Mutations in a nanobody designed against quinol monooxygenase

Target, a quinol monooxygenase from Oxalobacteraceae: MLVFSVTLTAKPDAGPALIELAAMLAPLSRAEPGCIRYDFLQSPHTPNKFVFFELWKSRADLDEHFQTSHFKTLAEQLPALIDGEAEAVSYETEGPKPGF

Starting nanobody (VHH): EVQLLESGGGLVQPGGSLRLSCAASGFDLRDYSMSWVRQAPGKGPEWVSGIDGFIGKTYYARSVKGRFTISRDNSKNTLYLQMNSLRAEDTAVYYCARHRPSLFVKDWLGNIDYRGQGTLVTVSS

Here is the predicted structure of the unmutated complex.
């Protein structure tokens, strides 16, 4: 399994547009056979900070996600809505376990 | 741990070709956006070409577009730069560079966390 996390800082006043873009595209990502979890989250203390928190069955499934039209739409529109880079990290995991 | 080892530089005549290689170790090339950056003597660094780590889309500086091709071989964890139709102004030390984890690269000269030692390309008649 693969955890995929993308951290974003929205440009001033771009938060609503970013939320709308994610709300439109996230259901399409969740419908992919390889997608276990796909969340778009906002920090309550830093309102322009957002995170895509994703869980995929495999690296191959994430690679298939990157070839979808809904990902390409996100990739095309997202840079104009954010300051700095869209920080992206992945973690290979054996699977979900209790947090302790 | 993280290492980037460039090779393939040398002396070539104008109009000639070279292929640069960058062997990566300590990380998977598929997880990172990568660049070729060059630095001519007495000049600042110039971004040449990049490949997006997640989508694999390729990008080129205007000065090299149509002449250079960036590619990678994930099975060898190796980045390549095929350089064709070389010109004297292409003479530089060429560096393989890894970008900090990012879904897209907005600033191809910025956000570099590792760079190799470089390989010298000399284009001279």
């Amino acid at each position: 399994m693969l955890v995929f996390s993308v951290t974003l800082t929205a440009k001033p006043d771009a938060g609503p547009a970013l939320i709308e873009l994610a709300a439109m595209l996230a259901p399409l990502s969740r419908a992919e056979p390889g997608c276990i979890r796909y969340d778009f989250l906002q920090s309550p203390h830093t309102p322009n900070k957002f995170v895509f928190f994703e869980l995929w069955k495999s690296r191959a499934d994430l690679d298939e996600h990157f070839q979808t039209s809904h990902f390409k739409t996100l990739a095309e529109q997202l840079p104009a809505l954010i300051d700095g880079e869209a920080e992206a990290v992945s973690y290979e995991t054996e699977g979900p376990k209790p947090g302790f | 741990e993280v290492q980037l080892l460039e090779s393939g530089g040398g002396l070539v005549q104008p109009g000639g070709s070279l292929r640069l290689s960058c062997a990566a170790s300590g990380f998977d090339l598929r997880d990172y956006s990568m660049s070729w950056v060059r630095q001519a003597p007495g000049k600042g660094p110039e971004w040449v070409s990049g490949i997006d780590g997640f989508i694999g889309k390729t990008y080129y500086a205007r000065s090299v577009k149509g002449r250079f091709t960036i590619s990678r071989d994930n099975s060898k964890n190796t980045l390549y730069l095929q350089m064709n139709s070389l010109r004297a102004e292409d003479t530089a030390v060429y560096y393989c560079a890894r970008h900090r984890p990012s879904l897209f690269v907005k600033d191809w000269l910025g956000n570099i966390d590792y760079r190799g030692q470089g390989t010298l390309v000399t284009v001279s008649s």

The site on the target comprised helix residues R59, F66, F71, L78 and P79, strand residues F4 and E87 to S90, and the loop from I82 to A86. In the starting model, the nanobody's CDR1 formed salt bridges, CDR2 lay against the target's phenylalanines, and CDR3 ran along the loop. All structures and outcomes were computed, and none was confirmed by experiment.

Numbering is sequential along each chain and follows no antibody scheme. Residues belong to the binder unless marked as the target's. Each mutant was made from, and compared with, the best design up to that point, called the parent sequence.

I55S, in CDR2, was predicted to be a neutral change. I55 had rested against target F71, whereas the small, polar serine made no lasting contact. That hydrophobic contact appeared dispensable here, but with nothing gained, the parent sequence was kept.

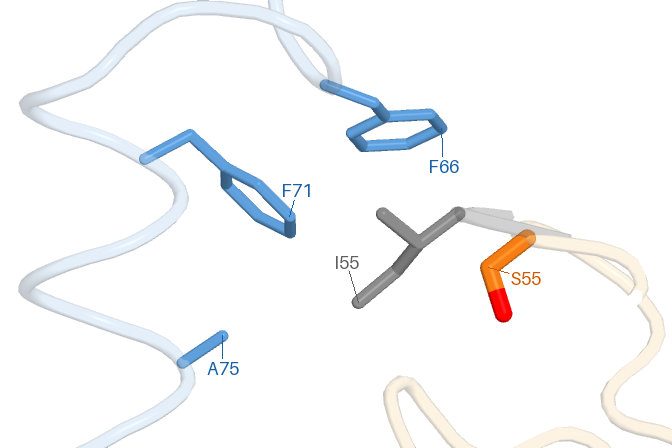
I55S near target F66, F71 and A75, with the old side chain in gray, the new one in orange and target residues in blue. Throughout, dashed lines are the polar contacts of just the one model drawn; the text follows the consensus of the predictions, so the two can differ.

After R30E in CDR1 and P101A in CDR3, predicted affinity stood below that of the parent sequence. R30 had formed a salt bridge with target D63, and P101 a backbone hydrogen bond with target A88. The mutant could not be placed reliably. Glutamate may have repelled the target aspartate, or alanine may have loosened a loop that proline stiffened, but the effects were not separated.

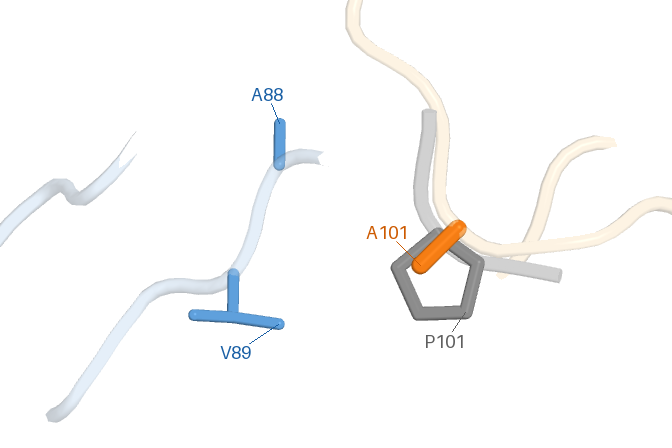
P101A beside target A88 and V89.

Under D52L, in CDR2, predicted binding was improved. Neither aspartate nor leucine held a contact with the target, but nearby F54 gained packing against target V89 and S90. Replacing the charge with a hydrophobic side chain may therefore have helped indirectly, by settling CDR2 against the target strand. D52L was carried forward.

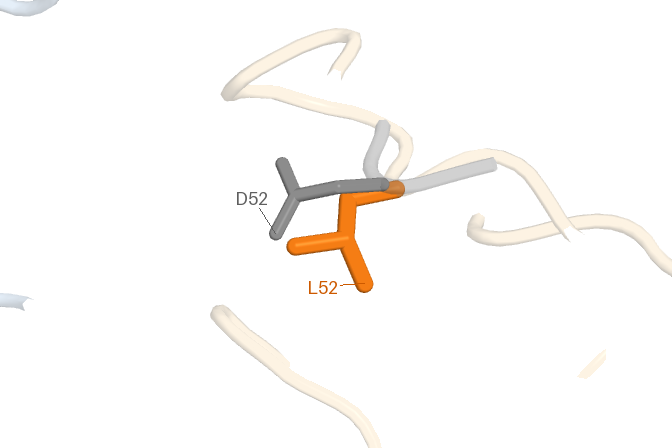
D52L, with no target residue close enough to be drawn.

F104K, in CDR3, was computed to be strongly unfavorable. F104 had lain against target A86, near the nonpolar target residues L78, P79 and I82, and the mutant yielded no trustworthy binding geometry. A charged amine would probably be costly to bury in such surroundings.

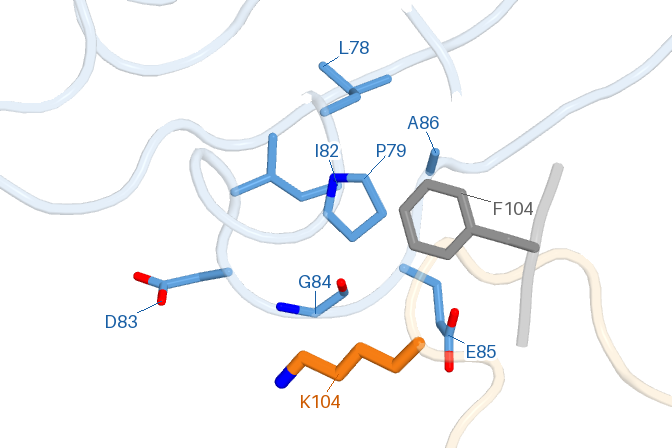
F104K laid onto the earlier design's pose, with target L78, P79 and I82 to A86.

I55L, when placed in the parent sequence, left predicted binding about where it was. Leucine reached target F66 as well as F71, F54 gained contact with target R59, and the D107 backbone bonded to target E85. However, S102 lost its hydrogen bonds to target E85 and A86. Gains and losses may have cancelled, and the mutant was not adopted.

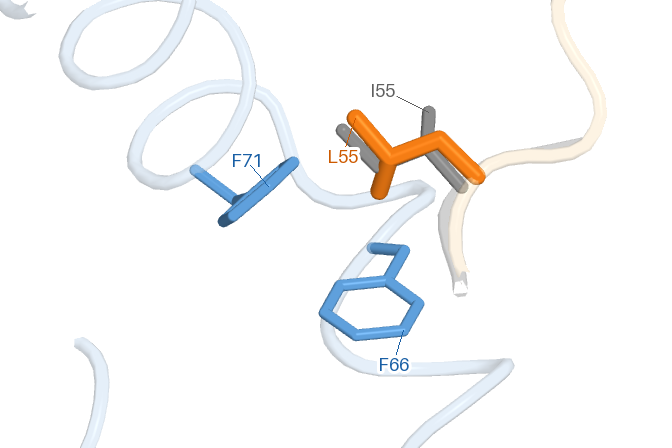
I55L beside target F66 and F71.

For predicted binding, D31L in CDR1 together with G53Y in CDR2 was highly detrimental. D31 had formed a salt bridge with target R59, which G53 only grazed, and the mutant's position on the target was uncertain. Leucine could not pair with the arginine's charge, and tyrosine may have crowded a space suited to glycine. Either could have caused the loss.

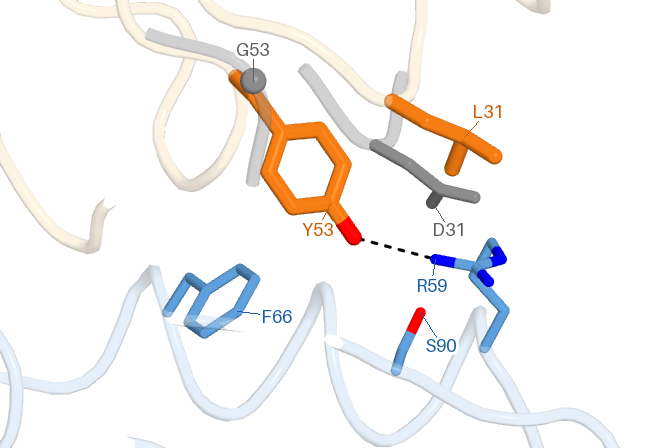
G53Y and D31L with target R59, F66 and S90.

M34T in CDR1 with W108F in CDR3 amounted to a neutral change in the predictions. Neither position engaged the target steadily, before or after. Elsewhere, F54 gained contact with target R59, while S102 lost its hydrogen bonds to target E85 and A86. The parent sequence was retained.

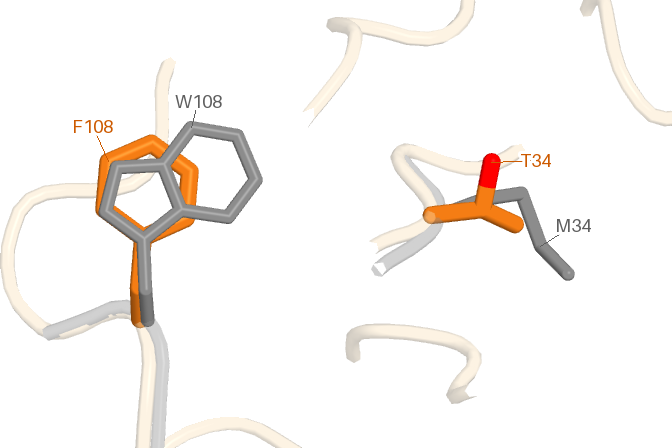
M34T and W108F, with no target residue near enough to show.

After F104I, expected affinity fell below that of the parent sequence. Isoleucine kept the contact with target A86 and added target P79, and the D107 backbone bonded to target E85. Against this, F54 lost target S90, and S102 its hydrogen bond to target E85. Hydrophobicity alone seemed insufficient at position 104, where a side chain branching next to the backbone may have fitted poorly.

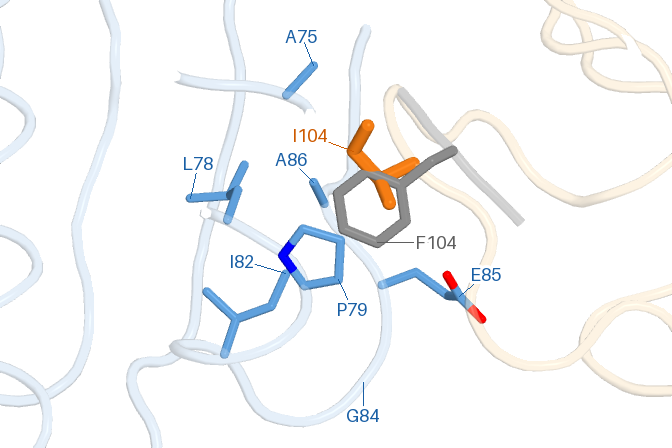
F104I among target A75, L78, P79, I82, G84, E85 and A86.

With F54M in CDR2 and S102R in CDR3, modelled binding was severely impaired. F54 had been nestled among target F4, F66, A88, V89 and S90, while S102 had hydrogen-bonded to target E85 and the backbone of target A86. No dependable complex emerged for the mutant. Flexible methionine may have been a poor substitute for a flat ring, or arginine too large for the serine's place, so neither could be blamed alone.

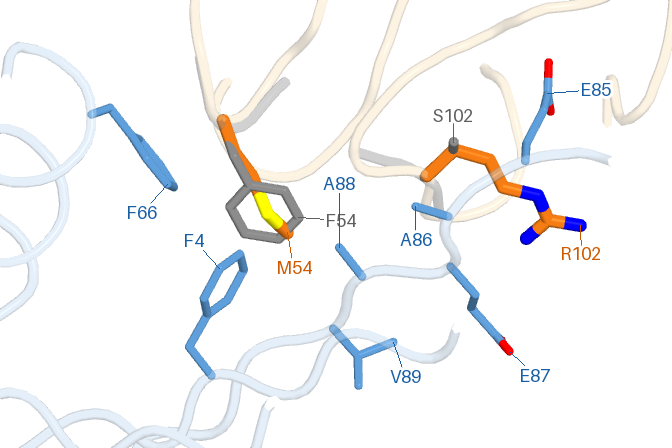
F54M and S102R with target F4, F66 and E85 to V89.

P101L was predicted to be unfavorable. Proline had packed against target V89, whereas leucine merely brushed target E87, A88 and V89. Packing was also lost between R30 and target R59, and between F54 and target V89. The proline ring, which restricts the backbone, may have held CDR3 in a shape that suited the target strand.

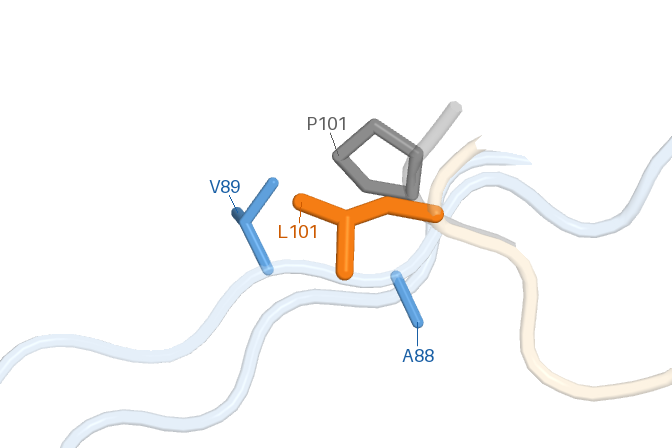
P101L next to target A88 and V89.

I55L and the CDR3 mutation N111T, introduced together, shifted predicted binding favorably. L55 spanned target F66 and F71, and T111 packed against target E85, which asparagine had scarcely reached. As with I55L alone, F54 gained target R59, the D107 backbone bonded to target E85, and S102 lost its hydrogen bonds. Because I55L had been neutral in the same parent sequence, the difference pointed to threonine, acting alone or with L55, perhaps by laying its methyl group against the glutamate's carbon chain. Both mutations were carried forward.

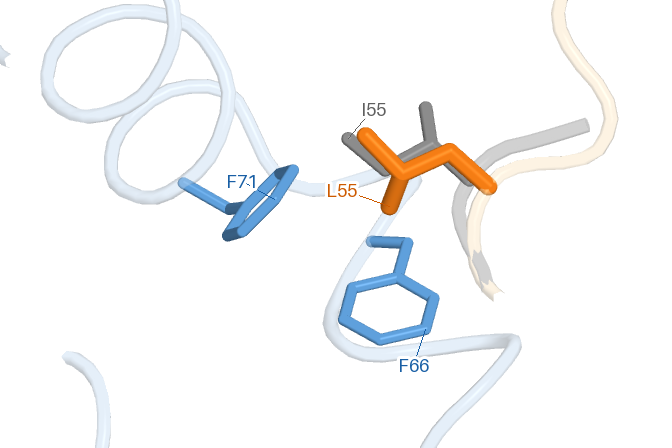
I55L with target F66 and F71.

For computed binding, D107N in CDR3 was neutral. Aspartate and asparagine both hydrogen-bonded to target E85 through their backbone, which probably explained why removing the side chain's charge mattered little. D107 was kept.

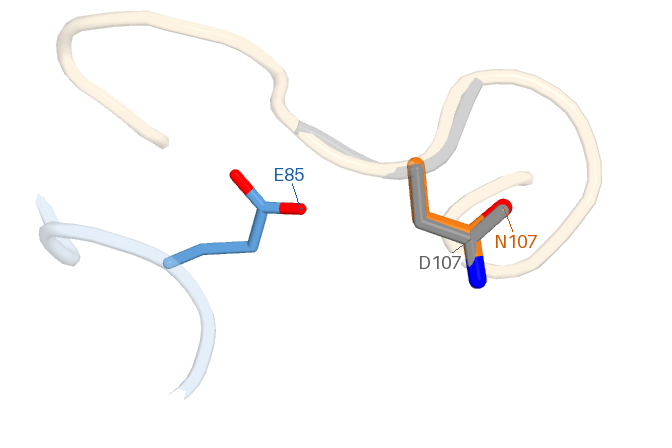
D107N beside target E85.

S102V with K106Y, both in CDR3, was a large predicted setback. S102 had only skimmed target E85 to A88, whereas valine packed against target E85 and E87, and R100 gained a salt bridge with target E87. Tyrosine lay against target P79, G84 and E85 and kept the backbone bond to the last of these, but lost lysine's hydrogen bonds to the backbone of target P79, I82 and G84. A lysine amine can serve several carbonyl oxygens at once, so its loss was a plausible cause, although valine may also have contributed.

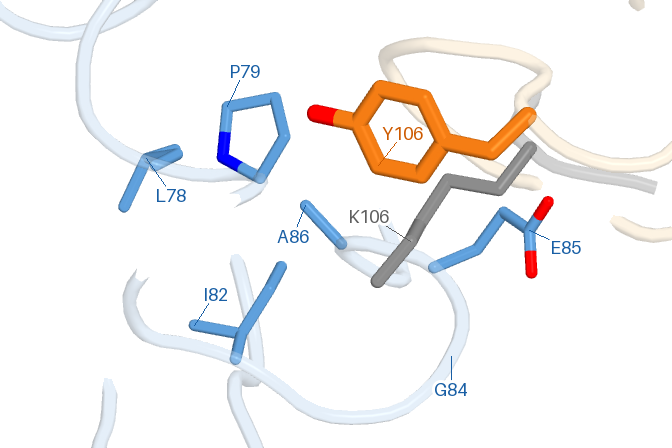
K106Y among target L78, P79, I82, G84, E85 and A86.

After M34T alone, predicted affinity stood above that of the parent sequence. Neither residue made steady contact with the target, so the contacts did not explain the gain. The earlier neutral mutant containing M34T had included W108F and lacked L55 and T111, and either difference might have hidden the benefit. M34T was carried forward.

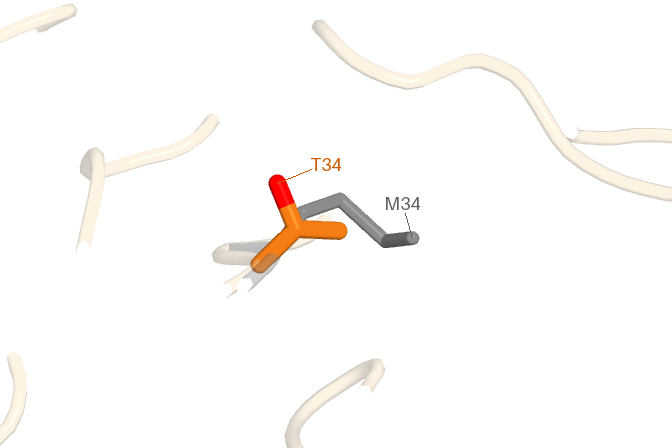
M34T, with no target residue within drawing distance.

Under S102Y, predicted binding was greatly impaired. Tyrosine pressed against target E85 and E87, where serine had made only glancing contact. D31 gained a hydrogen bond to target S90 and L103 reached target A88, but R30 lost its backbone bond to target R59, F54 its packing on that arginine, and L103 its contact with target F71. The bulky ring may have displaced the binder, suggesting that position 102 needed to stay small.

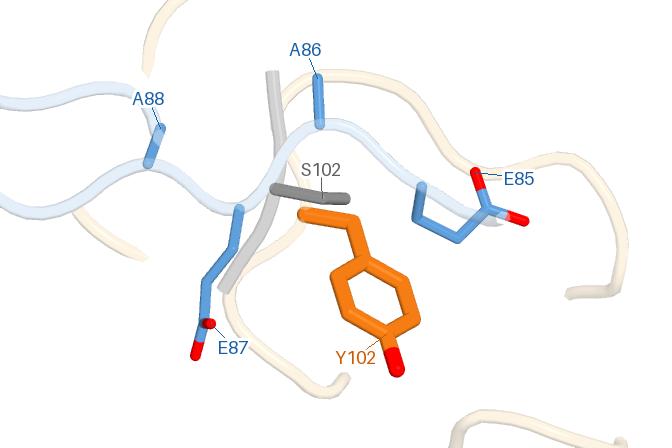
S102Y alongside target E85, A86, E87 and A88.

P101H was unfavorable in the predictions. Histidine preserved the packing against target V89 and added a hydrogen bond to the backbone of target A88, while D31 gained one to target S90. These contacts did not account for the decline, which, like that of P101L, was consistent with a role for proline in shaping the loop.

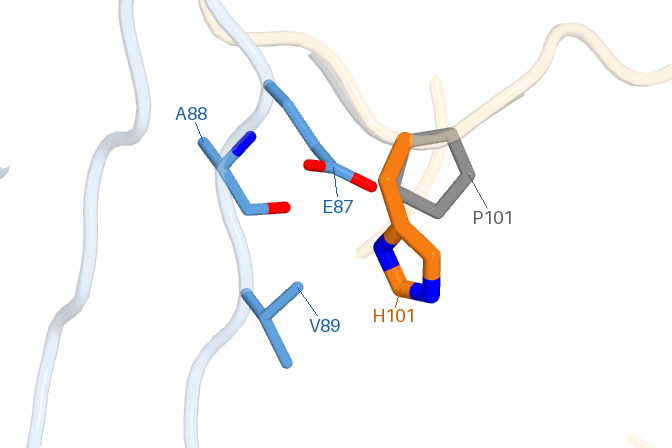
P101H near target E87, A88 and V89.

V105A and G110T, when placed in CDR3 of the parent sequence, shifted predicted binding sharply for the worse. V105 had lightly touched target E85, while A105, G110 and T110 had no stable target contact. Nevertheless, K106 lost its backbone hydrogen bond to target E85. The loop may have been distorted, since glycine allows backbone angles that threonine resists and valine may have provided internal support, but neither mutation was tested alone.

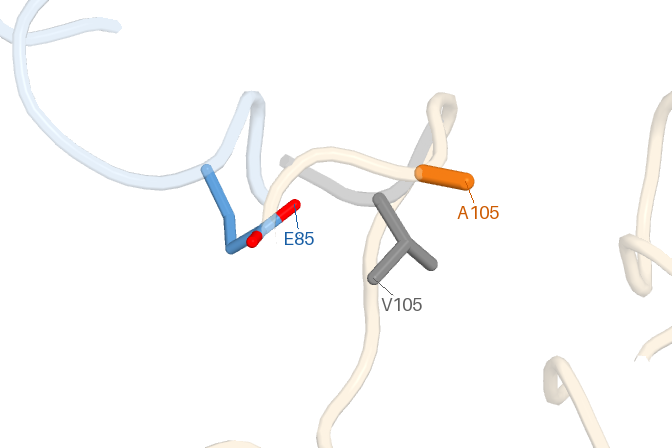
V105A near target E85.

For expected binding, F104L was neutral. Phenylalanine had contacted target L78, P79, I82 and A86, whereas leucine contacted target A75 and P79, and neighboring L103 gained target F4. Leucine, uncharged and branching farther from the backbone than isoleucine, apparently found a comparable fit on this nonpolar surface. F104 was retained.

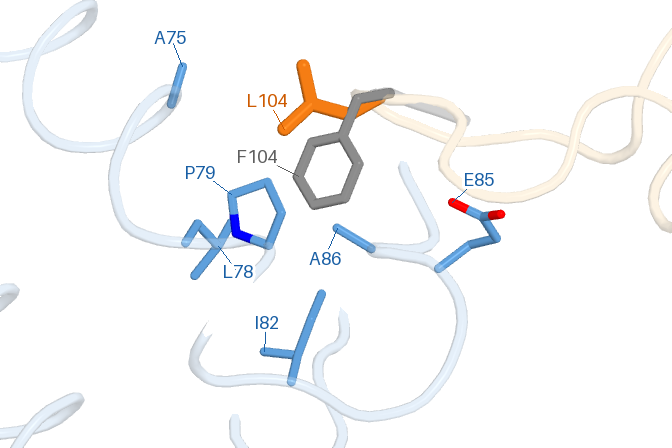
F104L among target A75, L78, P79, I82, E85 and A86.

The best design overall carried M34T, D52L, I55L and N111T. It was predicted to bind far better than the starting nanobody, and its interface was modelled with confidence.

Final sequence: EVQLLESGGGLVQPGGSLRLSCAASGFDLRDYSTSWVRQAPGKGPEWVSGILGFLGKTYYARSVKGRFTISRDNSKNTLYLQMNSLRAEDTAVYYCARHRPSLFVKDWLGTIDYRGQGTLVTVSS

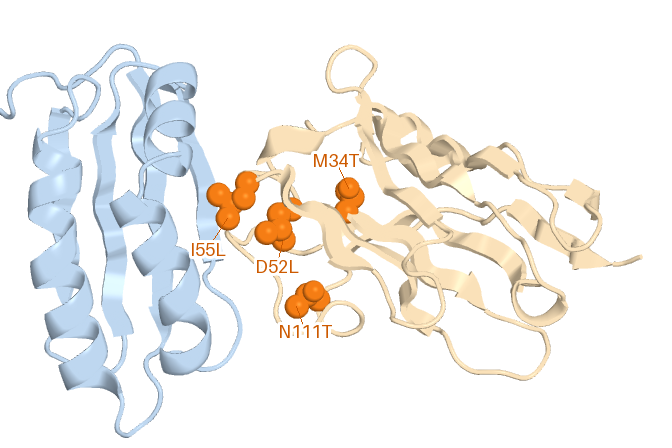
The whole final complex, with the target in pale blue, the binder in pale orange and the side chains that differ from the start as orange spheres.

Taken together, the predictions favored a binder that covered the target's nonpolar surfaces and hydrogen-bonded to its exposed backbone. Aromatic F54 lay among target F4, R59, F66 and A88 to S90, with D31 supplying a negative charge opposite target R59. L103 touched target F71 and paired backbones with target A86, while the K106 amine bound the backbone of target P79, I82 and G84. The case for keeping these residues rested partly on their contacts, since D31, F54 and K106 were changed only in double mutants and L103 was never varied.

Single mutants more directly favored proline at 101, a small residue such as serine at 102, and phenylalanine or leucine at 104, while positions 55 and 107 tolerated the substitutions tried. The predictions also favored threonine at 111 against target E85, tested alongside L55, and leucine at 52 and threonine at 34 outside the direct contacts. They disfavored lysine or isoleucine at 104, bulk at 102, replacement of P101 and the joint change of V105 and G110, even where such mutations brought new contacts with the target.